# Designing a minibinder against a CinA domain

The binder covers two neighbouring features of the target: the edge of a β-sheet and a largely hydrophobic helix alongside it. The target is the CinA C-terminal domain-containing protein of *Aliivibrio fischeri*, and the binder is a 76-residue miniprotein. All structures and effects on binding described here come from computer prediction, not from laboratory tests.

Target sequence: MLGVPEELIEAFGAVSEPVVCAMVEGALKLSRADIVVAVSGVAGPGGGTAHKPVGTVCLAWGERQGGIRTDTFWFPGDRHAIRTAAITQGLLGVWEWVCKPALA

Starting binder: MEFFAIAARRAEGGRAIEIYFINNFDRGRVVARFNRLVPKEKNKDKFIEAMQKVFEAADDDDDDDGPEPEFEIDLD

Folding the sequences together gives this model.
């Protein structure tokens, strides 16, 4: 998936900052994107653990000529609320990129 | 457990923004194009709302879609 090494998923879990970072790297390789947002999370209703309960979401943002930043959130609510909140957080990073001046 | 990627690029000298999703073995197709997206604070919420609708529509798509409308959006 996006070239993410299975070793990372085994070591840190699919919902983890190393995995979303690798997703961003893979997506930039496979596309012409200027920015990528990768999302991995536990939307429920099942699939949570004590360590990563339902609502846990990891995000990464990467620009083609920049570094990658990551963050981890816990969002309340049902599956739809968690998905909506996660997408909103990711899109806020895209908006920040939109607000940057275009290169001449 | 869910994971996906959203990608964006600038087109037409930075005036247009193309949004697409990337899956496992295909490059994404453009699912939304902001033909004009003025980076004003009033357009931030509109941008977020428009993309949420695009994302919900993409979740319902089958792979066997015929020509599908791209979302074309102007936020002046």
């Amino acid at each position: 998936m996006l070239g993410v090494p299975e070793e990372l998923i085994e070591a840190f879990g699919a919902v983890s900052e190393p995995v979303v970072c690798a997703m961003v790297e893979g997506a930039l390789k496979l596309s012409r994107a200027d920015i990528v947002v990768a999302v991995s999370g536990v939307a429920g209703p099942g699939g949570g653990t004590a360590h990563k309960p339902v609502g846990t979401v990891c995000l990464a943002w990467g620009e083609r000529q920049g570094g990658i930043r990551t963050d981890t959130f816990w969002f309340p609510g049902d599956r739809h609320a968690i998905r909506t909140a996660a997408i909103t957080q990711g899109l806020l990073g895209v908006w920040e990129w939109v607000c940057k001046p275009a290169l001449a | 457990m869910e994971f996906f990627a959203i990608a964006a690029r600038r087109a037409e000298g930075g005036r247009a923004i193309e949004i697409y999703f990337i899956n496992n073995f295909d490059r994404g197709r453009v699912v939304a194009r902001f033909n004009r997206l003025v980076p004003k604070e009033k357009n931030k919420d509109k941008f977020i709302e428009a993309m949420q609708k695009v994302f919900e529509a993409a979740d319902d798509d089958d792979d066997d879609d015929g020509p599908e409308p791209e979302f074309e959006i102007d936020l002046d």

At the start, the binder's first strand pairs with the target's sheet through backbone hydrogen bonds to D34, I35, V37, V39 and G41. The binder's helix lies along the target's helix, from R83 to W95. Each trial makes its swaps in the running best, initially the starting binder, and is compared with it.

## Trial 1: M1->H, N24->A, E56->L

M1->H, N24->A and E56->L: no predicted change in binding. Binder H1 rests on target V15, as methionine did. A24 adds target L2 to its contact with target M1, and L56 packs on target H80, which glutamate only grazed. Binder Y20, however, lets go of target S31 and A33, so gains and losses may cancel. The swaps are not kept.

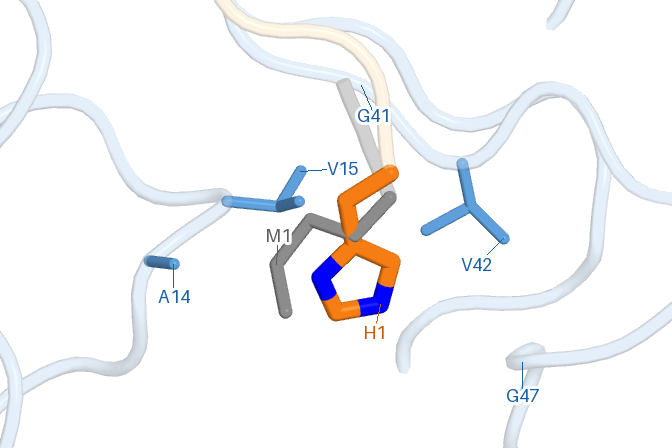
M1->H near target A14, V15 and V42, with the old side chain gray, the new one orange and target residues blue. Only one of the repeated predictions is pictured each time, with dashes for its possible hydrogen bonds; the text goes by what most predictions agree on, which may be fewer bonds.

## Trial 2: F4->L, I22->V, N23->Y, I48->V

If F4->L, I22->V, N23->Y and I48->V are engineered into this binder, the target is predicted to find it an essentially unchanged partner. The smaller L4 keeps its backbone bond to target V39 and its packing on I87. Both new valines loosen their hold, and Y23 only brushes target R83. New contacts from binder F25 and F55 may compensate. The starting binder stays.

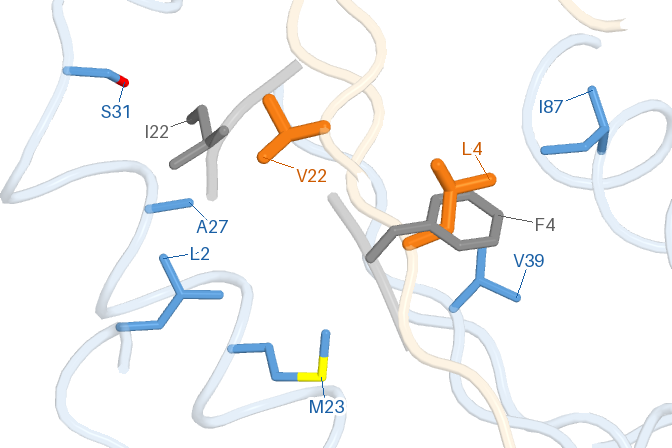
F4->L and I22->V with target L2, A27, V39 and I87.

## Trial 3: N24->A, K44->R, F47->S

The N24->A, K44->R, F47->S variant is predicted to be a weaker binder than the running best. Binder F47 spanned target L91, V94 and W95, whereas the small, polar serine reaches only W95. R44 meets that tryptophan as lysine did, and A24 loses target M1. Uncovering the hydrophobic patch is a likely cost, though it is not tested alone. The variant is dropped.

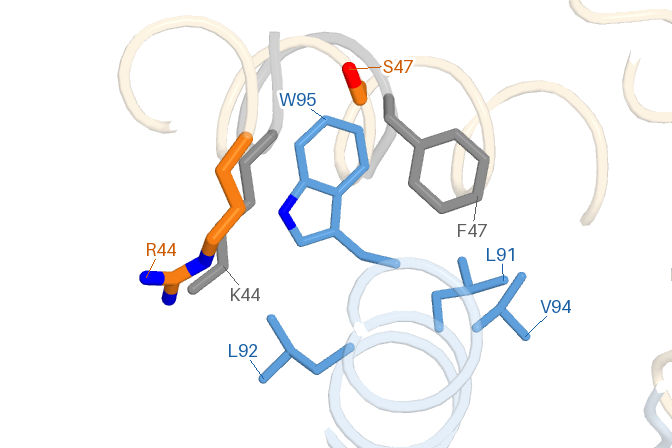
F47->S and K44->R beside target L91, V94 and W95.

## Trial 4: E2->Q, F4->E

If E2->Q and F4->E are applied to the binder, predicted binding stays about flat. Neutral Q2 gives up the salt bridges to target R79 and R83 and the backbone bond to G41. E4 loses the ring's packing on target V39 and I87 but forms its own bridge to R83. Moving the negative charge along the strand may therefore offset the losses. Neither swap is kept.

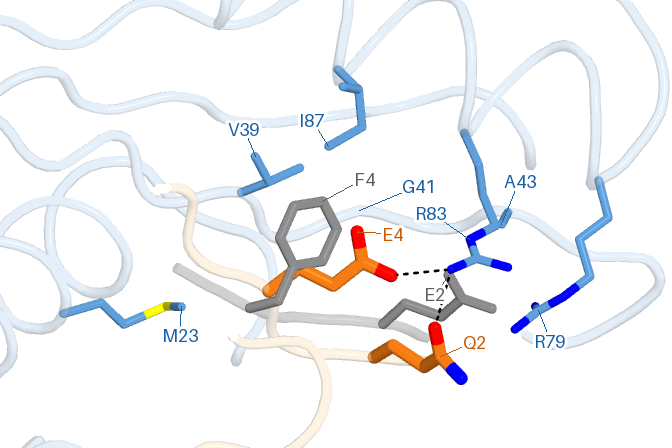
F4->E and E2->Q near target V39, R79, R83 and I87.

## Trial 5: R10->Y, G14->I, F55->D

In terms of predicted binding, R10->Y, G14->I and F55->D are a large step backward. No reliable bound arrangement emerges, so only the old contacts can guide us. Binder R10 donated hydrogen bonds to the backbone of target W97 and K100, a pattern tyrosine is unlikely to copy. F55 covered target I87, an awkward neighbour for a charged aspartate. G14 hardly met the target, but isoleucine could strain its loop. The set is discarded.

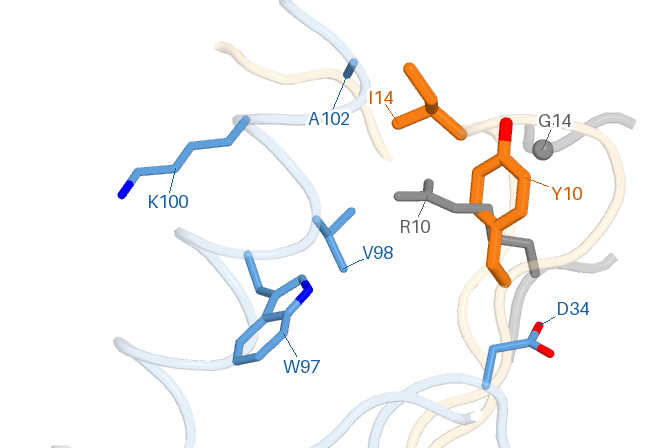
R10->Y and G14->I with target D34, W97, K100 and A102.

## Trial 6: M1->H, I6->F, G28->I, Q52->T

M1->H, I6->F, G28->I and Q52->T: a better binder, by prediction. Binder F6 retains the backbone bond to target V37 and adds packing on V37, G90 and L91, between sheet and helix. I28 supplies a side chain where glycine had none, reaching target L30 and S31. H1 stays on target V15, while T52 loses glutamine's hydrogen bond to target T88. Added hydrophobic contact plausibly explains the gain, and all four swaps enter the running best.

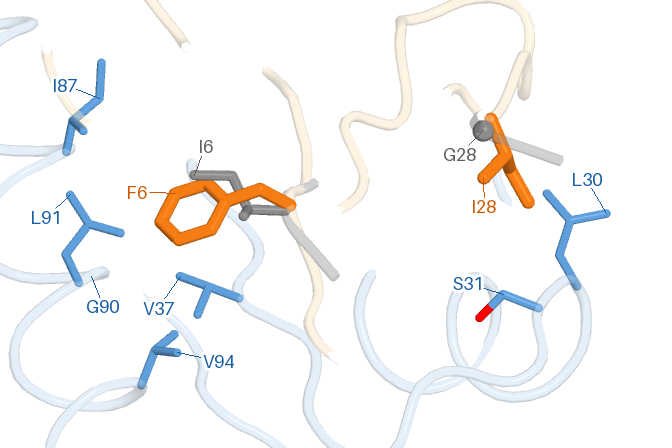
I6->F and G28->I with target L30, S31, V37, G90 and L91.

## Trial 7: F4->Y, D26->G, F55->I

With F4->Y, D26->G and F55->I built in, the target is predicted to find this binder a tighter partner. Y4 repeats phenylalanine's contacts with target V39 and I87. G26 surrenders aspartate's hydrogen bond to target L2, and I55 keeps target I87 but not L91. These changes do not explain the gain, although binder P39, I48 and T52 pick up packing on the target's helix, suggesting a closer fit there. All three swaps are carried forward.

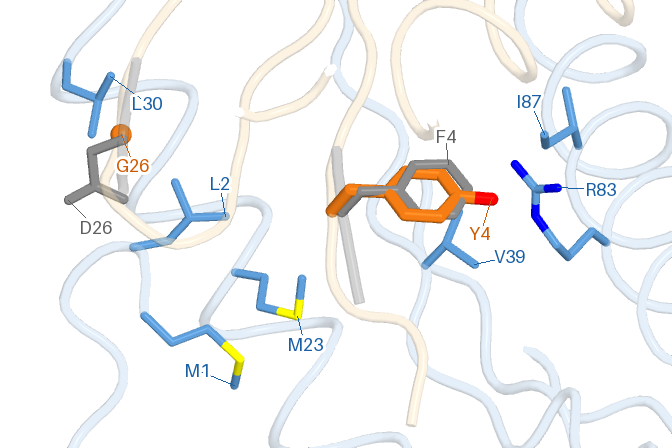
F4->Y and D26->G with target L2, L30, V39 and I87.

## Trial 8: N24->A, E56->L

The N24->A, E56->L variant is modelled as a stronger binder than the running best. A24 forms a backbone hydrogen bond with target L2. L56 gives up glutamate's hydrogen bond to target T84 but packs on R83 as well as T84 and I87; the stem of an arginine can serve as a hydrophobic surface. Binder E2 also regains a salt bridge to target R83.

Both swaps are kept. They brought no predicted gain in trial 1, so their value appears to depend on the surrounding residues.

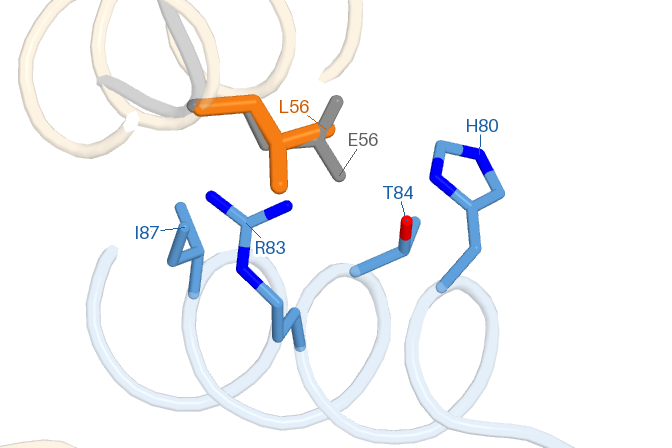
E56->L beside target R83, T84 and I87.

## Trial 9: H1->I, R10->Y, I28->V

If H1->I, R10->Y and I28->V are applied, predicted binding falls sharply. Y10 still packs on target W97 but loses P101 and arginine's hydrogen bonds to the backbone of W97 and V98. Carbonyls at a helix end suit a positively charged donor, which may be why this matters. I1 also loses target V42, and V28 loses target L30, so the blame cannot be assigned to one swap. None is kept.

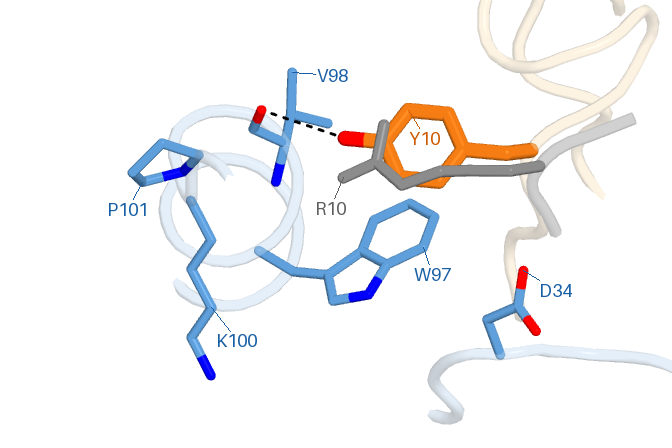
R10->Y with target D34, W97, V98 and P101.

## Trial 10: A24->N, I28->A, T52->K, L56->E

For predicted binding, A24->N, I28->A, T52->K and L56->E are a major step back from the running best. Two of these undo trial 8, removing the backbone bond to target L2 and the packing on R83 and T84. A28 no longer reaches target L30 or S31. The long, charged K52 only skims the helix where threonine packed on target T84 and I87 and hydrogen-bonded to T88. The running best stands.

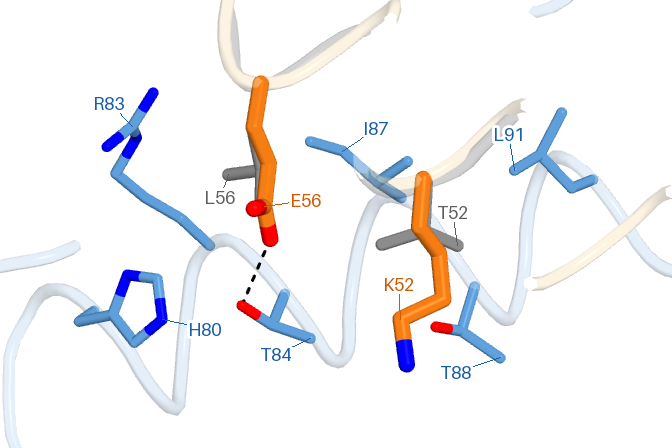
L56->E and T52->K along target R83, T84, I87 and T88.

## Trial 11: A7->I, R9->Q, I28->H, L37->A

A7->I, R9->Q, I28->H and L37->A: a much worse binder in the prediction. I7 adds contact with target A33. Q9 removes a positive charge close to target R32, but also the packing on R32 and D34. H28 makes no lasting contact, and A37 is too short to cover target W95 and V98 as leucine did. Lost packing seems to outweigh any relief of repulsion, and the swaps are dropped.

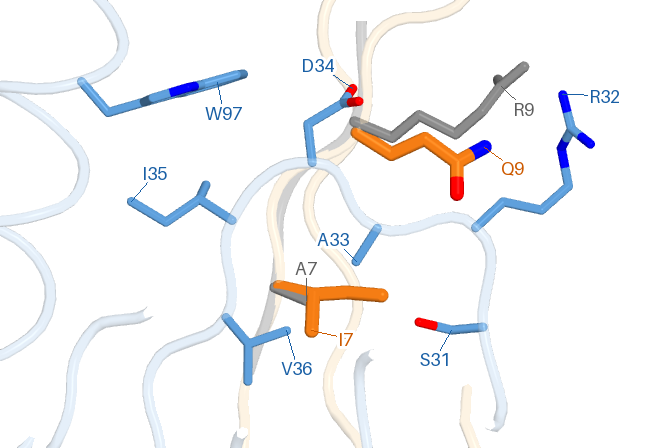
R9->Q and A7->I with target R32, A33, D34 and V36.

## Trial 12: R9->N, R10->I, I48->H

If R9->N, R10->I and I48->H are introduced, the target is expected to find the binder a looser partner. N9 trades target R32 and D34 for A33. I10 packs on target W97 and L103, but its side chain cannot hydrogen-bond to the helix end. H48 exchanges target T88 for W95, while binder L37 loses target W95 and V98. Removing R10 again accompanies a predicted loss, and the variant is set aside.

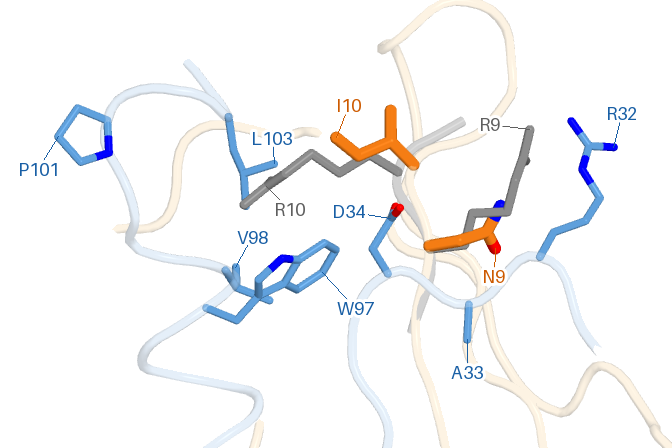
R10->I and R9->N with target R32, D34, W97 and L103.

## Trial 13: I48->V, D64->A

The I48->V, D64->A variant is about the same as the running best in predicted binding. V48 still packs on target T88 and L91, losing only L92, and binder position 64 has no lasting target contact in either form. As in trial 2, position 48 appears to tolerate a slightly smaller hydrophobic side chain. The running best is unchanged.

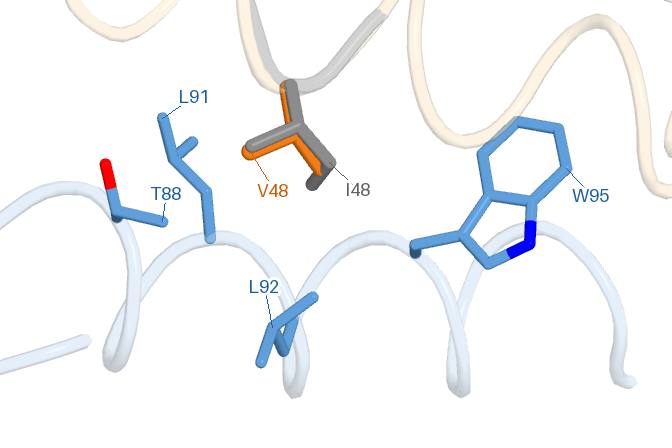
I48->V beside target T88, L91 and L92.

## Trial 14: Y4->M, R9->K, R10->L

With Y4->M, R9->K and R10->L applied, computed binding drops steeply. M4 loses the backbone bond to target V39 and the packing on I87. K9 stays against target R32, but L10 retains only packing on D34, without arginine's hydrogen bonds. The binder shifts, and its E2 loses the backbone bond to target G41. Loosening both ends of the paired strand probably unseats it. The swaps are rejected.

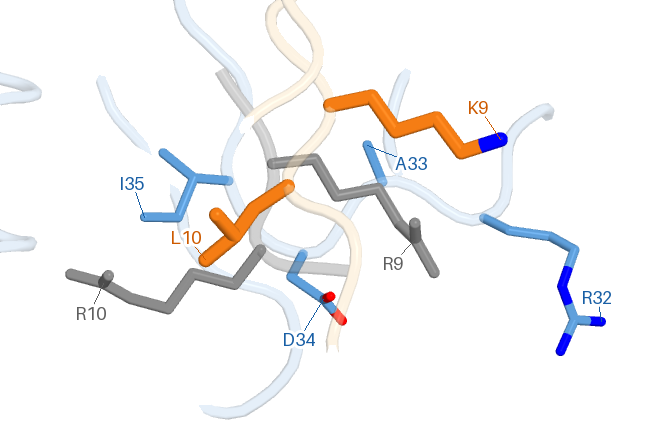
R10->L and R9->K near target R32, A33 and D34, with the old binder laid onto the new pose.

## Trial 15: A8->L, I17->M, L37->S, K44->M

In predicted binding, A8->L, I17->M, L37->S and K44->M fall far behind the running best. L8 preserves the strand pairing but packs on target I35 and V94 instead of W97. M17 and S37 abandon the patch formed by target W95, W97 and V98, although M44 stays on W95. Binder R10 loses its hold on target W97 too. Stripping partners from these large hydrophobic residues is the likely cost, and nothing is carried forward.

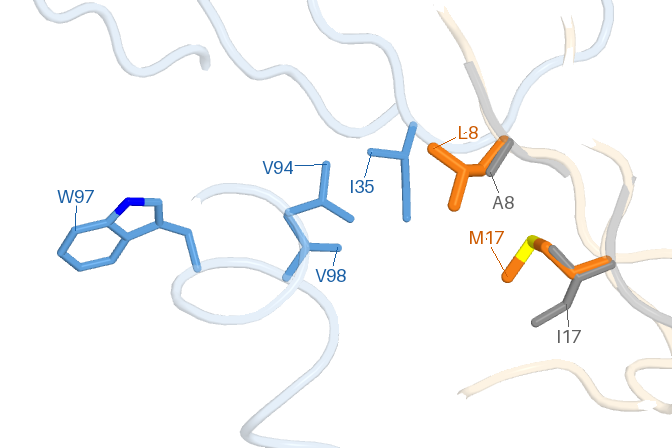
A8->L and I17->M with target I35, V94, W97 and V98.

## Trial 16: H1->Y, F6->A

H1->Y and F6->A: a far worse predicted binder. Y1 keeps target V15 and exchanges V42 for A14. A6 maintains the backbone bond to target V37 but loses all the ring's packing on V37, V39, I87, G90 and L91. An emptied pocket is the more persuasive explanation, suggesting that strand pairing needs side-chain support. Both swaps are discarded.

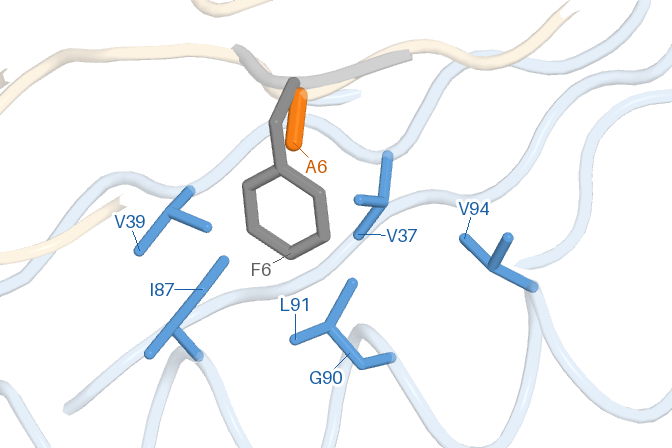
F6->A among target V37, V39, I87, G90 and L91.

## Trial 17: F3->M, R9->N, K44->H, F47->W

Given F3->M, R9->N, K44->H and F47->W, the target is predicted to find the binder a looser partner. M3 moves from target M1 to M23, and N9 leaves target R32. H44 stays on target W95, while W47 trades target V94 for L91. These exchanges do not clearly explain the decline, though binder E2 also loses its salt bridge to target R83. The running best remains.

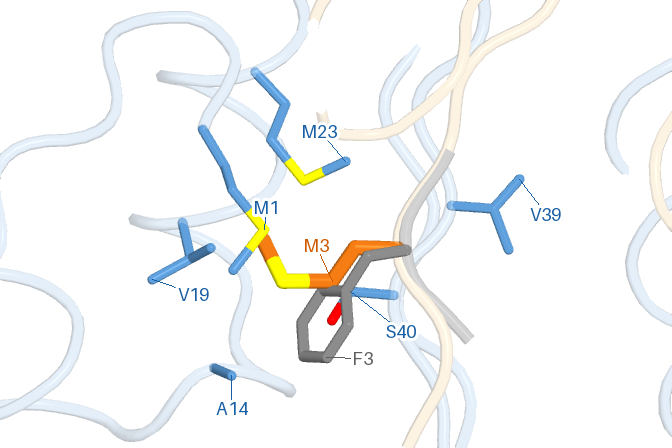
F3->M with target M1, M23 and S40.

## Trial 18: F6->I, D63->E

The F6->I, D63->E variant is predicted to bind much like the running best. I6 keeps the backbone bond to target V37 but packs only on L91, and binder position 63 stays off the interface. Isoleucine thus seems to supply enough hydrophobic bulk despite its narrower reach, which cautions against crediting phenylalanine alone for trial 6. The swaps are not adopted.

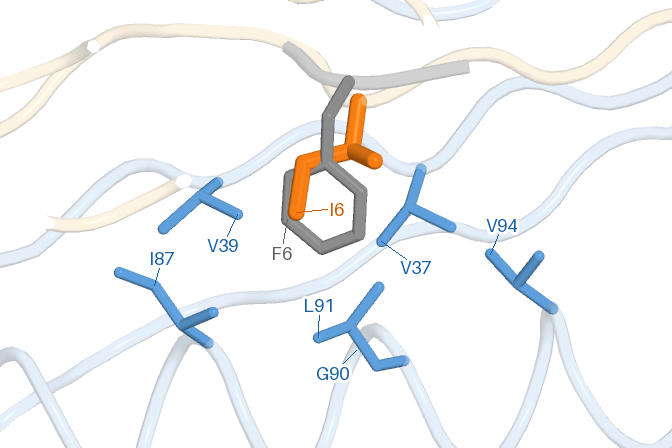
F6->I among target V37, I87, G90 and L91.

## The best design

The overall best comes from trial 8 and carries M1->H, F4->Y, I6->F, N24->A, D26->G, G28->I, Q52->T, F55->I and E56->L. It is predicted to bind far better than the starting binder, with a confidently modelled interface.

Final binder: HEFYAFAARRAEGGRAIEIYFINAFGRIRVVARFNRLVPKEKNKDKFIEAMTKVILAADDDDDDDGPEPEFEIDLD

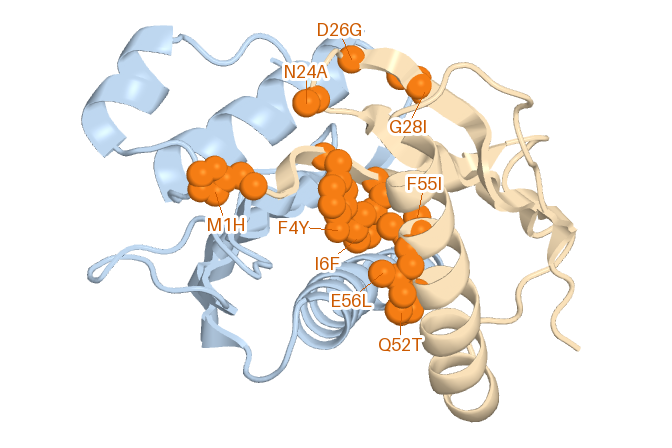
The final complex, with the target pale blue, the binder pale orange and side chains that differ from the start as orange spheres.

## What this target wants from a binder

The predictions favor a strand paired along target D34 to G41 and backed by hydrophobic side chains. Binder position 6 suits phenylalanine or isoleucine. Position 4 uses tyrosine against target V39 and I87, though leucine and glutamate were tolerated in early combinations. At position 10, arginine can bond to the end of the target's helix, and every variant replacing it, always alongside other swaps, fared worse.

Along that helix, they favor hydrophobic cover: binder I17, L37 and F47 over target V94, W95, W97 and V98, isoleucine or valine at 48 against L91, and I55 and L56 against I87. Binder T52 offers a compact hydrogen-bonding partner for target T88, while E2, D59 and D60 complement target R83. At the rim, binder I28 covers target L30 and S31, and A24 bonds to the backbone of target L2.

The predictions argue against alanine at binder position 6, small or polar replacements at 28, 37 and 47, and loosening both ends of the paired strand. Because these lessons come from combined swaps, they are firmer for whole patches than for single residues.